A tryptophan, flanked by a tyrosine and an alanine, stands out in the site considered here, a largely hydrophobic surface formed mostly by loops. The target is a pentapeptide repeat-containing protein from Bradyrhizobium, and the design is a helical minibinder of 69 residues.

Target sequence: MMFAELAGVDMTEADFYWAMFHEAVLEDAILAGCDLRGATFNDANLRRADLRGANAVSELPNWRLTCFRGADLTDARLAGARLSGATYDRRTVFPRGFKPDQAGMMPLIGKLRP

Starting binder sequence: MPTIKDVKKELMKELEKNLTPEQLEIFKELEKRAKESGKGDLQSYIIGALGHEGIWSVIKRFKREVLEQ

All structures and binding changes described here are computational predictions, not experimental observations.

At the start, that tryptophan, target W18, touches binder Y45 and V66. Binder P2 and I4 form backbone hydrogen bonds with target D10, and binder E65 makes a salt bridge with target R64. Each round mutates the parent sequence, meaning the best binder so far, and is compared with it.

## Round 1

Problem: What does P2K do in the binder's opening loop?

Solution: It is predicted to be advantageous. Like the proline, the lysine rests against target V9 and hydrogen bonds through its backbone to target D10, while binder H52 loses its packing with target H22. These contacts do not explain the gain. P2K joins the parent sequence.

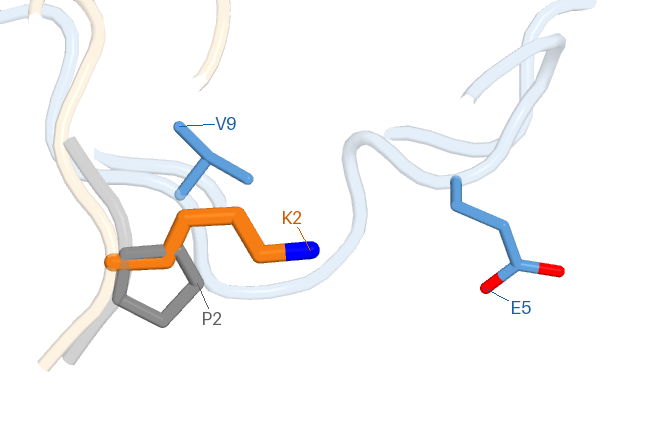
P2K near target E5 and V9, with the old side chain in gray, the new one in orange and target residues in blue. These views use one predicted model apiece and draw its polar contacts as dashes; a bond that most other predictions lack is treated as absent in the text.

## Round 2

Problem: How does L11I/G48R, in helices 1 and 3, fare?

Solution: It is predicted to be severely damaging. In the parent sequence, L11 contacts target M2, and G48 grazes target M20 and F21. The variant cannot be placed reliably on the target. A long, charged arginine may not fit beside those hydrophobic residues, but the isoleucine could also be responsible. Both are dropped.

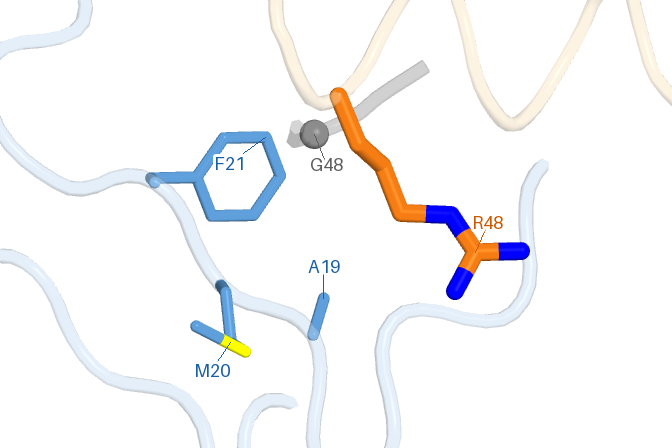
G48R with target A19, M20 and F21.

## Round 3

Problem: What follows from V7L/L50A, which enlarges a side chain in helix 1 and trims one in helix 3?

Solution: The pair is predicted to boost binding. Binder L7 keeps the valine's contact with target V9 and also reaches F3. Binder L50 lies against target M2 and F3, whereas its replacement only skims F3 and A4. Binder L11 and I47 now meet target F3 too, with I47 leaving target L6. Together the mutations may seat the phenyl ring better among aliphatic side chains, and both are kept.

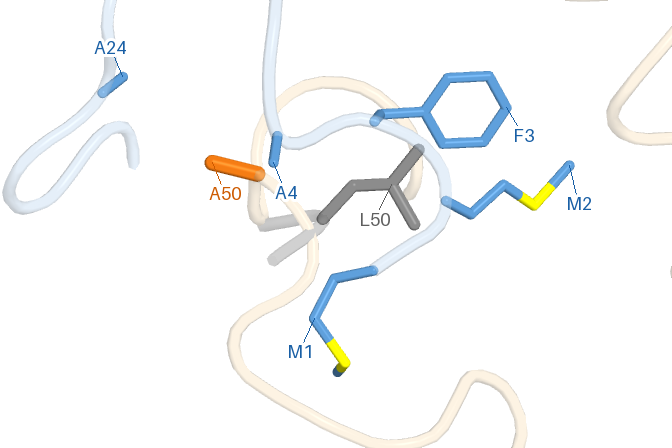
L50A with target M1, M2, F3, A4 and A24.

## Round 4

Problem: What happens when I55P puts a proline at the start of helix 4?

Solution: It is predicted to be neutral. The isoleucine's contact with target M2 disappears and the proline finds no lasting partner, while binder Q69 picks up target W18. The loss and gain may cancel. The parent sequence retains I55.

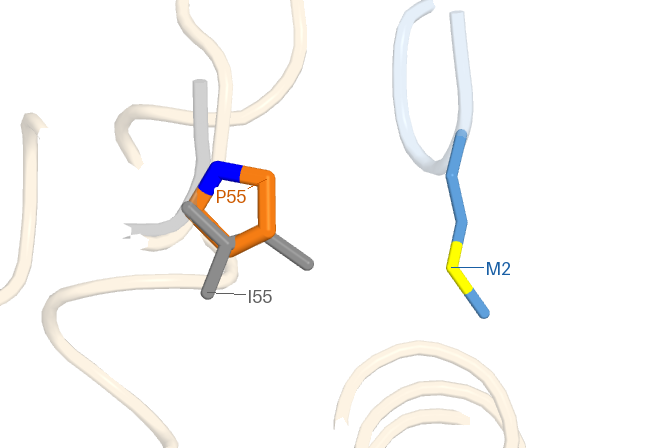
I55P beside target M2.

## Round 5

Problem: How does E14Y/A49G, in helices 1 and 3, compare?

Solution: It comes out ahead in the prediction. Binder position 14 still contacts target M2, and position 49 still brushes target M20, while binder E65 and Q69 gain contact with target W18. An aromatic ring plausibly suits methionine better than a carboxylate does, although neither mutation is tested alone. Both are carried forward.

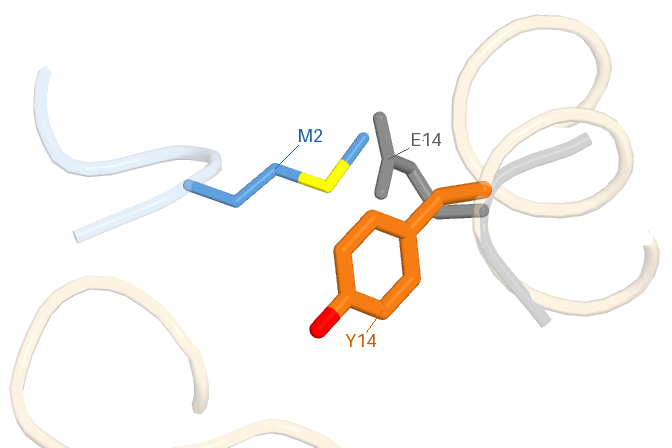
E14Y beside target M2.

## Round 6

Problem: What is the effect of G51P, in the loop after helix 3?

Solution: It is predicted to diminish binding. The glycine shares a backbone hydrogen bond with target M2, but the proline loses it and only grazes target M1 and H22. Proline lacks an amide hydrogen and restricts the backbone, either of which could break that bond. G51 stays.

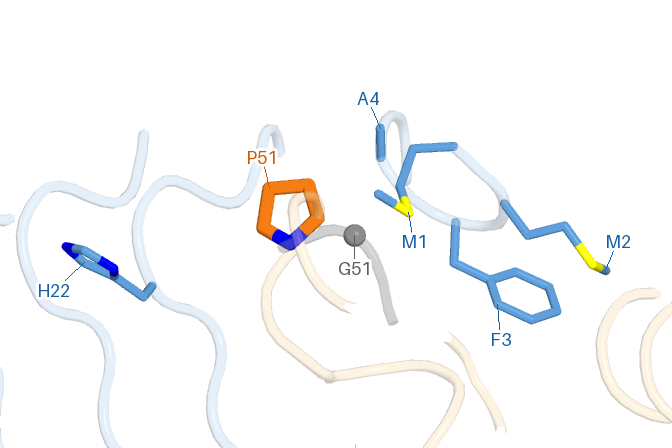
G51P with target M1, M2, F3, A4 and H22.

## Round 7

Problem: What comes of E10M/G54A/V66A, spread over helix 1, a loop and helix 4?

Solution: The combination is predicted to be harmful. Binder V66 spans target Y17 and W18, while alanine reaches only W18. Binder position 10 goes from brushing target M2 and F3 to brushing M2 alone, position 54 stays marginally in touch with target M1, and binder I4 gains target F16. Reduced cover of the aromatic pair is one possible cause among the three mutations. None is kept.

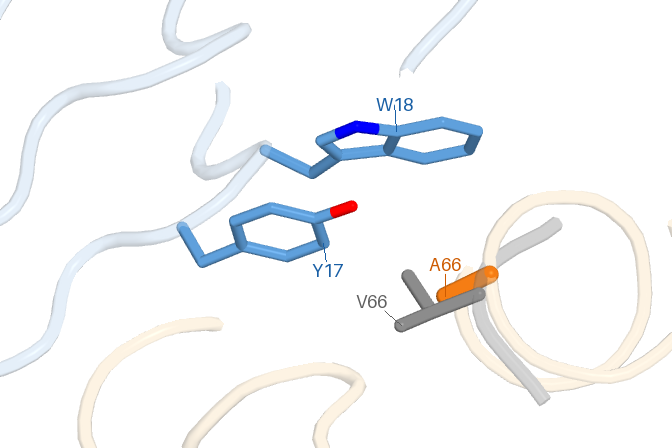
V66A with target Y17 and W18.

## Round 8

Problem: How does the binder respond to E10R/G40V, in helix 1 and the loop before helix 3?

Solution: The pair is predicted to be strongly deleterious. Beforehand, binder E10 lightly touches target M2 and F3, as binder G40 does target D15 and Y17. Afterward, no dependable bound arrangement emerges. Valine might crowd the loop or disfavor a turn that glycine allows, though the charge reversal could also matter. The parent sequence stands.

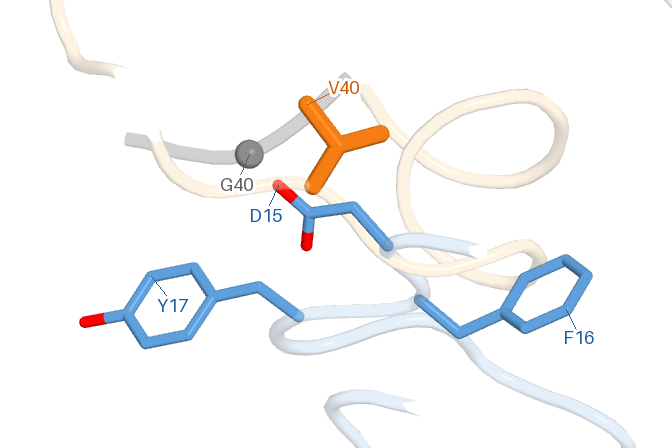
G40V, with the variant laid onto the earlier design's pose, near target D15, F16 and Y17.

## Round 9

Problem: What does G48A, one added methyl group in helix 3, change?

Solution: It is predicted to be beneficial. Glycine only skims target F16, M20 and F21, whereas alanine nestles against both phenylalanines. The methyl probably fills a small hydrophobic gap, which would also fit the result with the much larger arginine in round 2. Although binder E65 loses contact with target W18, G48A enters the parent sequence.

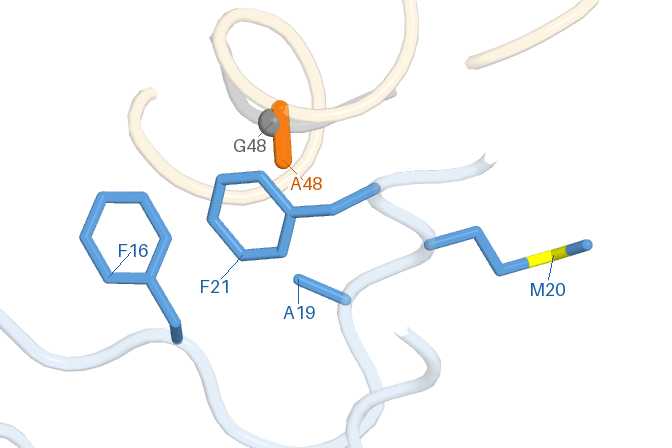
G48A with target F16, A19, M20 and F21.

## Round 10

Problem: How does I55P behave in the updated parent sequence?

Solution: This time it comes out behind in the prediction. Binder position 55 trades target M2 for target M1. Binder E10 gains target F3, but binder L7 and I47 lose it, and binder K39 leaves target Y17. Thinner hydrophobic cover of F3 may account for the setback. The proline is not adopted here.

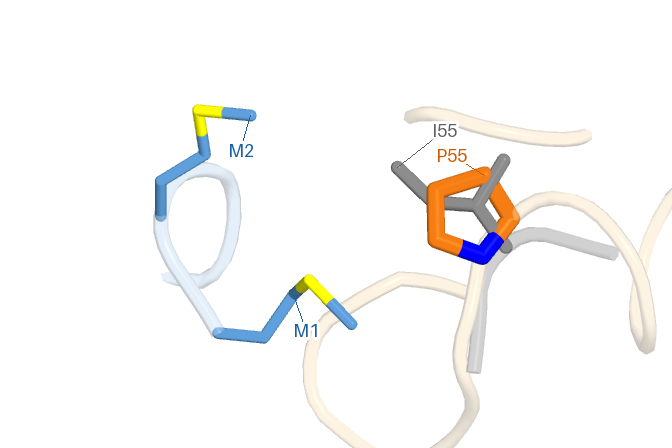
I55P with target M1 and M2.

## Round 11

Problem: What results from Q43A/H52N, in helix 3 and the following loop?

Solution: It is predicted to diminish binding sharply. Binder H52 hydrogen bonds to the backbone of target H22 and E23 and leans on E23, while asparagine keeps only the bond to H22. Binder position 43 has no consistent target contact in either form. Binder L7 and I47 lose target F3 as I55 gains it, and binder Y14 loses target M2. This round alone cannot assign the blame, and both mutations are set aside.

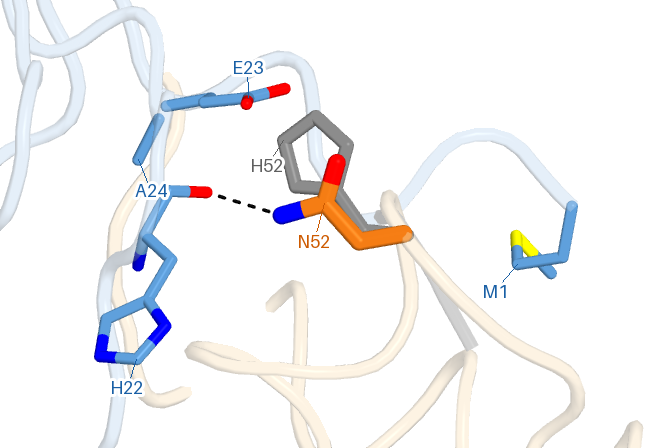
H52N with target M1, H22, E23 and A24.

## Round 12

Problem: What about S37T/H52N, which pairs the same asparagine with a change in helix 2?

Solution: It is predicted to be tolerated, with no clear change. Binder N52 again bonds only to target H22, binder position 37 remains off the interface, and binder K39 loses target Y17. The histidine's contacts with target E23 therefore seem dispensable. The parent sequence is unchanged.

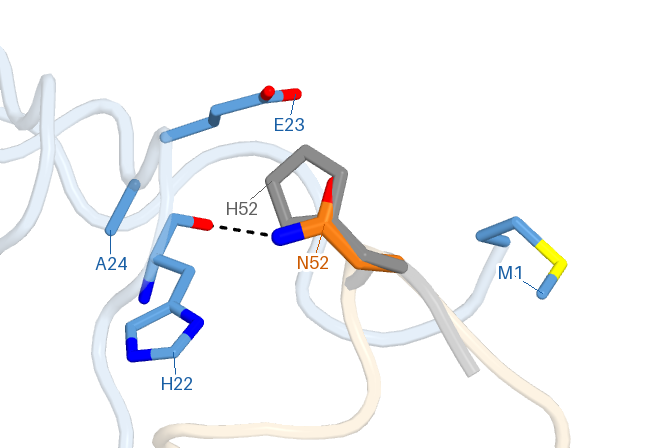
H52N near target M1, H22, E23 and A24.

## Round 13

Problem: What does I26V/E31S do in helix 2?

Solution: It is predicted to be harmless but brings no gain. Neither position engages the target steadily, before or after, which probably explains the indifference. The binder's M1 gains a contact with target I30. Neither mutation is retained.

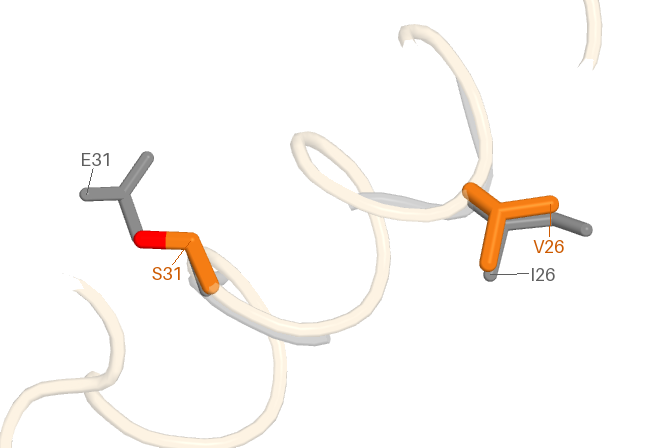
I26V/E31S, with no target residue close enough to be drawn.

## Round 14

Problem: How does Q43A fare by itself?

Solution: It is predicted to be highly damaging. Neither glutamine nor alanine holds a target contact here, yet binder L7 loses target F3, and binder Y14 and I55 lose target M2. New contacts of binder I55 with target F3 and binder M1 with target I30 do not compensate. The glutamine may support the binder's own shape, and its removal is probably the main cause in round 11. Q43 stays.

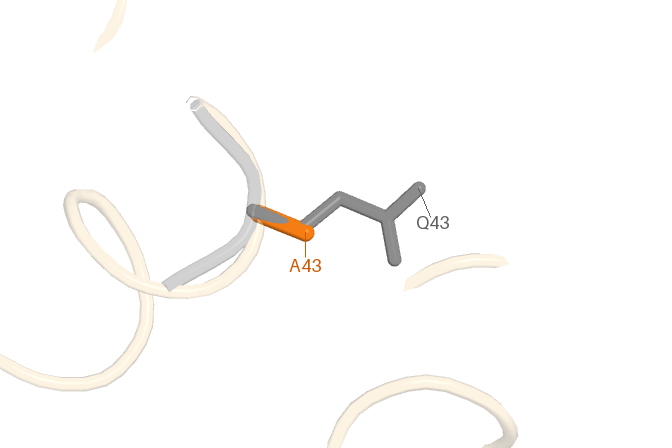
Q43A, with no target residue near enough to show.

## Round 15

Problem: What happens with G54S, in the loop just before helix 4?

Solution: It is predicted to be deleterious. The glycine's faint contact with target M1 vanishes. Binder I55 shifts from target M2 to F3, which binder A50 gains and I47 loses. Binder K39 also leaves target Y17, while binder M1 gains target I30. The loop may need glycine's flexibility, a reading consistent with G54A in round 7. The serine is discarded.

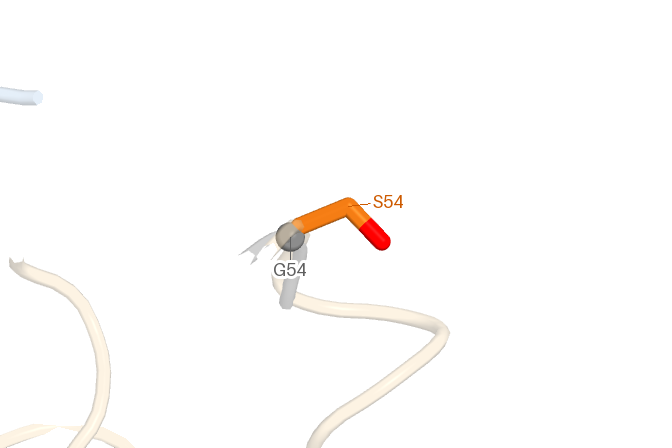
G54S, with no target residue within drawing distance.

## Round 16

Problem: How does S37T/I55P/V58A, in helices 2 and 4, turn out?

Solution: The trio is predicted to be helpful. Binder P55 and Y14 both settle against target M1 and F3, replacing those positions' contacts with target M2. Binder E10 gains target F3, I47 loses it, and binder K39 loses target Y17. Binder positions 37 and 58 have no steady target partner. Since I55P alone does worse on this same parent sequence, one or both companions probably help accommodate it. All three are carried forward.

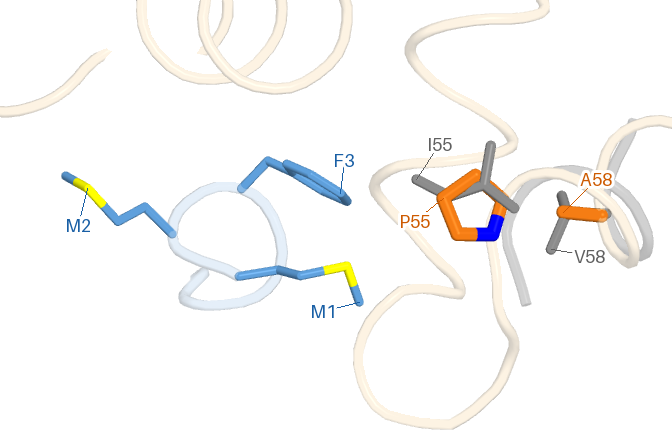
I55P/V58A with target M1, M2 and F3.

## Round 17

Problem: What is the effect of L11K/Y45F, in helices 1 and 3?

Solution: It comes out far behind in the prediction. Binder F45 preserves the tyrosine's contacts with target W18 and A19, but K11 gives up the leucine's hold on target F3. Binder L7 and E10 also lose F3, and Y14 loses target M1. Binder K39 gains target Y17, binder G40 makes a backbone hydrogen bond to target D15, and binder R61 approaches the like-charged target R64. A charge in the hydrophobic cluster is the likelier cause, though it is not isolated. Both mutations are dropped.

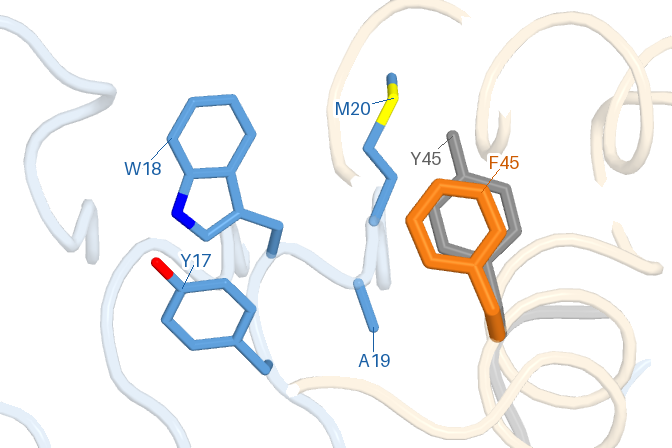
Y45F with target Y17, W18, A19 and M20.

## The resulting design

The best design is that of round 16, which carries P2K/V7L/E14Y/S37T/G48A/A49G/L50A/I55P/V58A. It comes out far ahead of the start in the prediction, and its interface is modelled with confidence.

Final binder sequence: MKTIKDLKKELMKYLEKNLTPEQLEIFKELEKRAKETGKGDLQSYIIAGAGHEGPWSAIKRFKREVLEQ

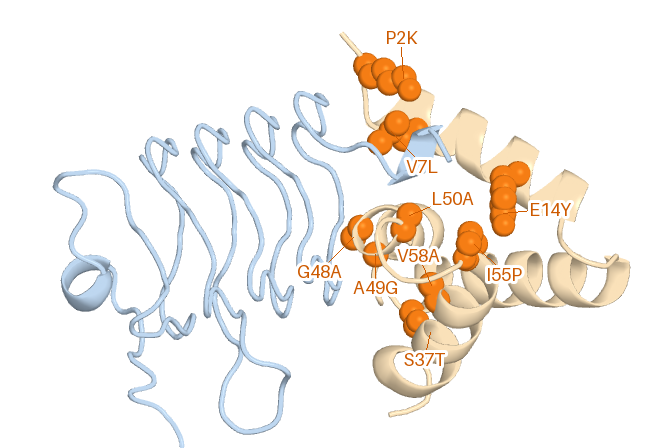
The whole final complex, with the target in pale blue, the binder in pale orange and side chains that differ from the start as orange spheres.

## What this target wants

The predictions favor a mostly hydrophobic cradle for target F3. The binder supplies leucines at 7 and 11, an aromatic ring at 14 and a small side chain at 50, with E10 alongside. Proline at 55 joins them, but is favored only in company with S37T/V58A.

On the target's aromatic stretch, the favored design sets binder A48 against F16 and F21, and surrounds target W18 with an aromatic ring at binder position 45, valine at 66 and glutamine at 69. Backbone hydrogen bonds from binder positions 2 and 4 to target D10, a hydrogen bond from position 52 to target H22, and the salt bridge from binder E65 to target R64 appear in both the first and final models.

The predictions argue against alanine in place of binder Q43, despite its lack of target contact, and against proline at 51 or serine at 54. Less certainly, because these mutations come only in combinations, they also disfavor a charge at binder position 11, bulky side chains at 40 or 48, and a shorter one at 66.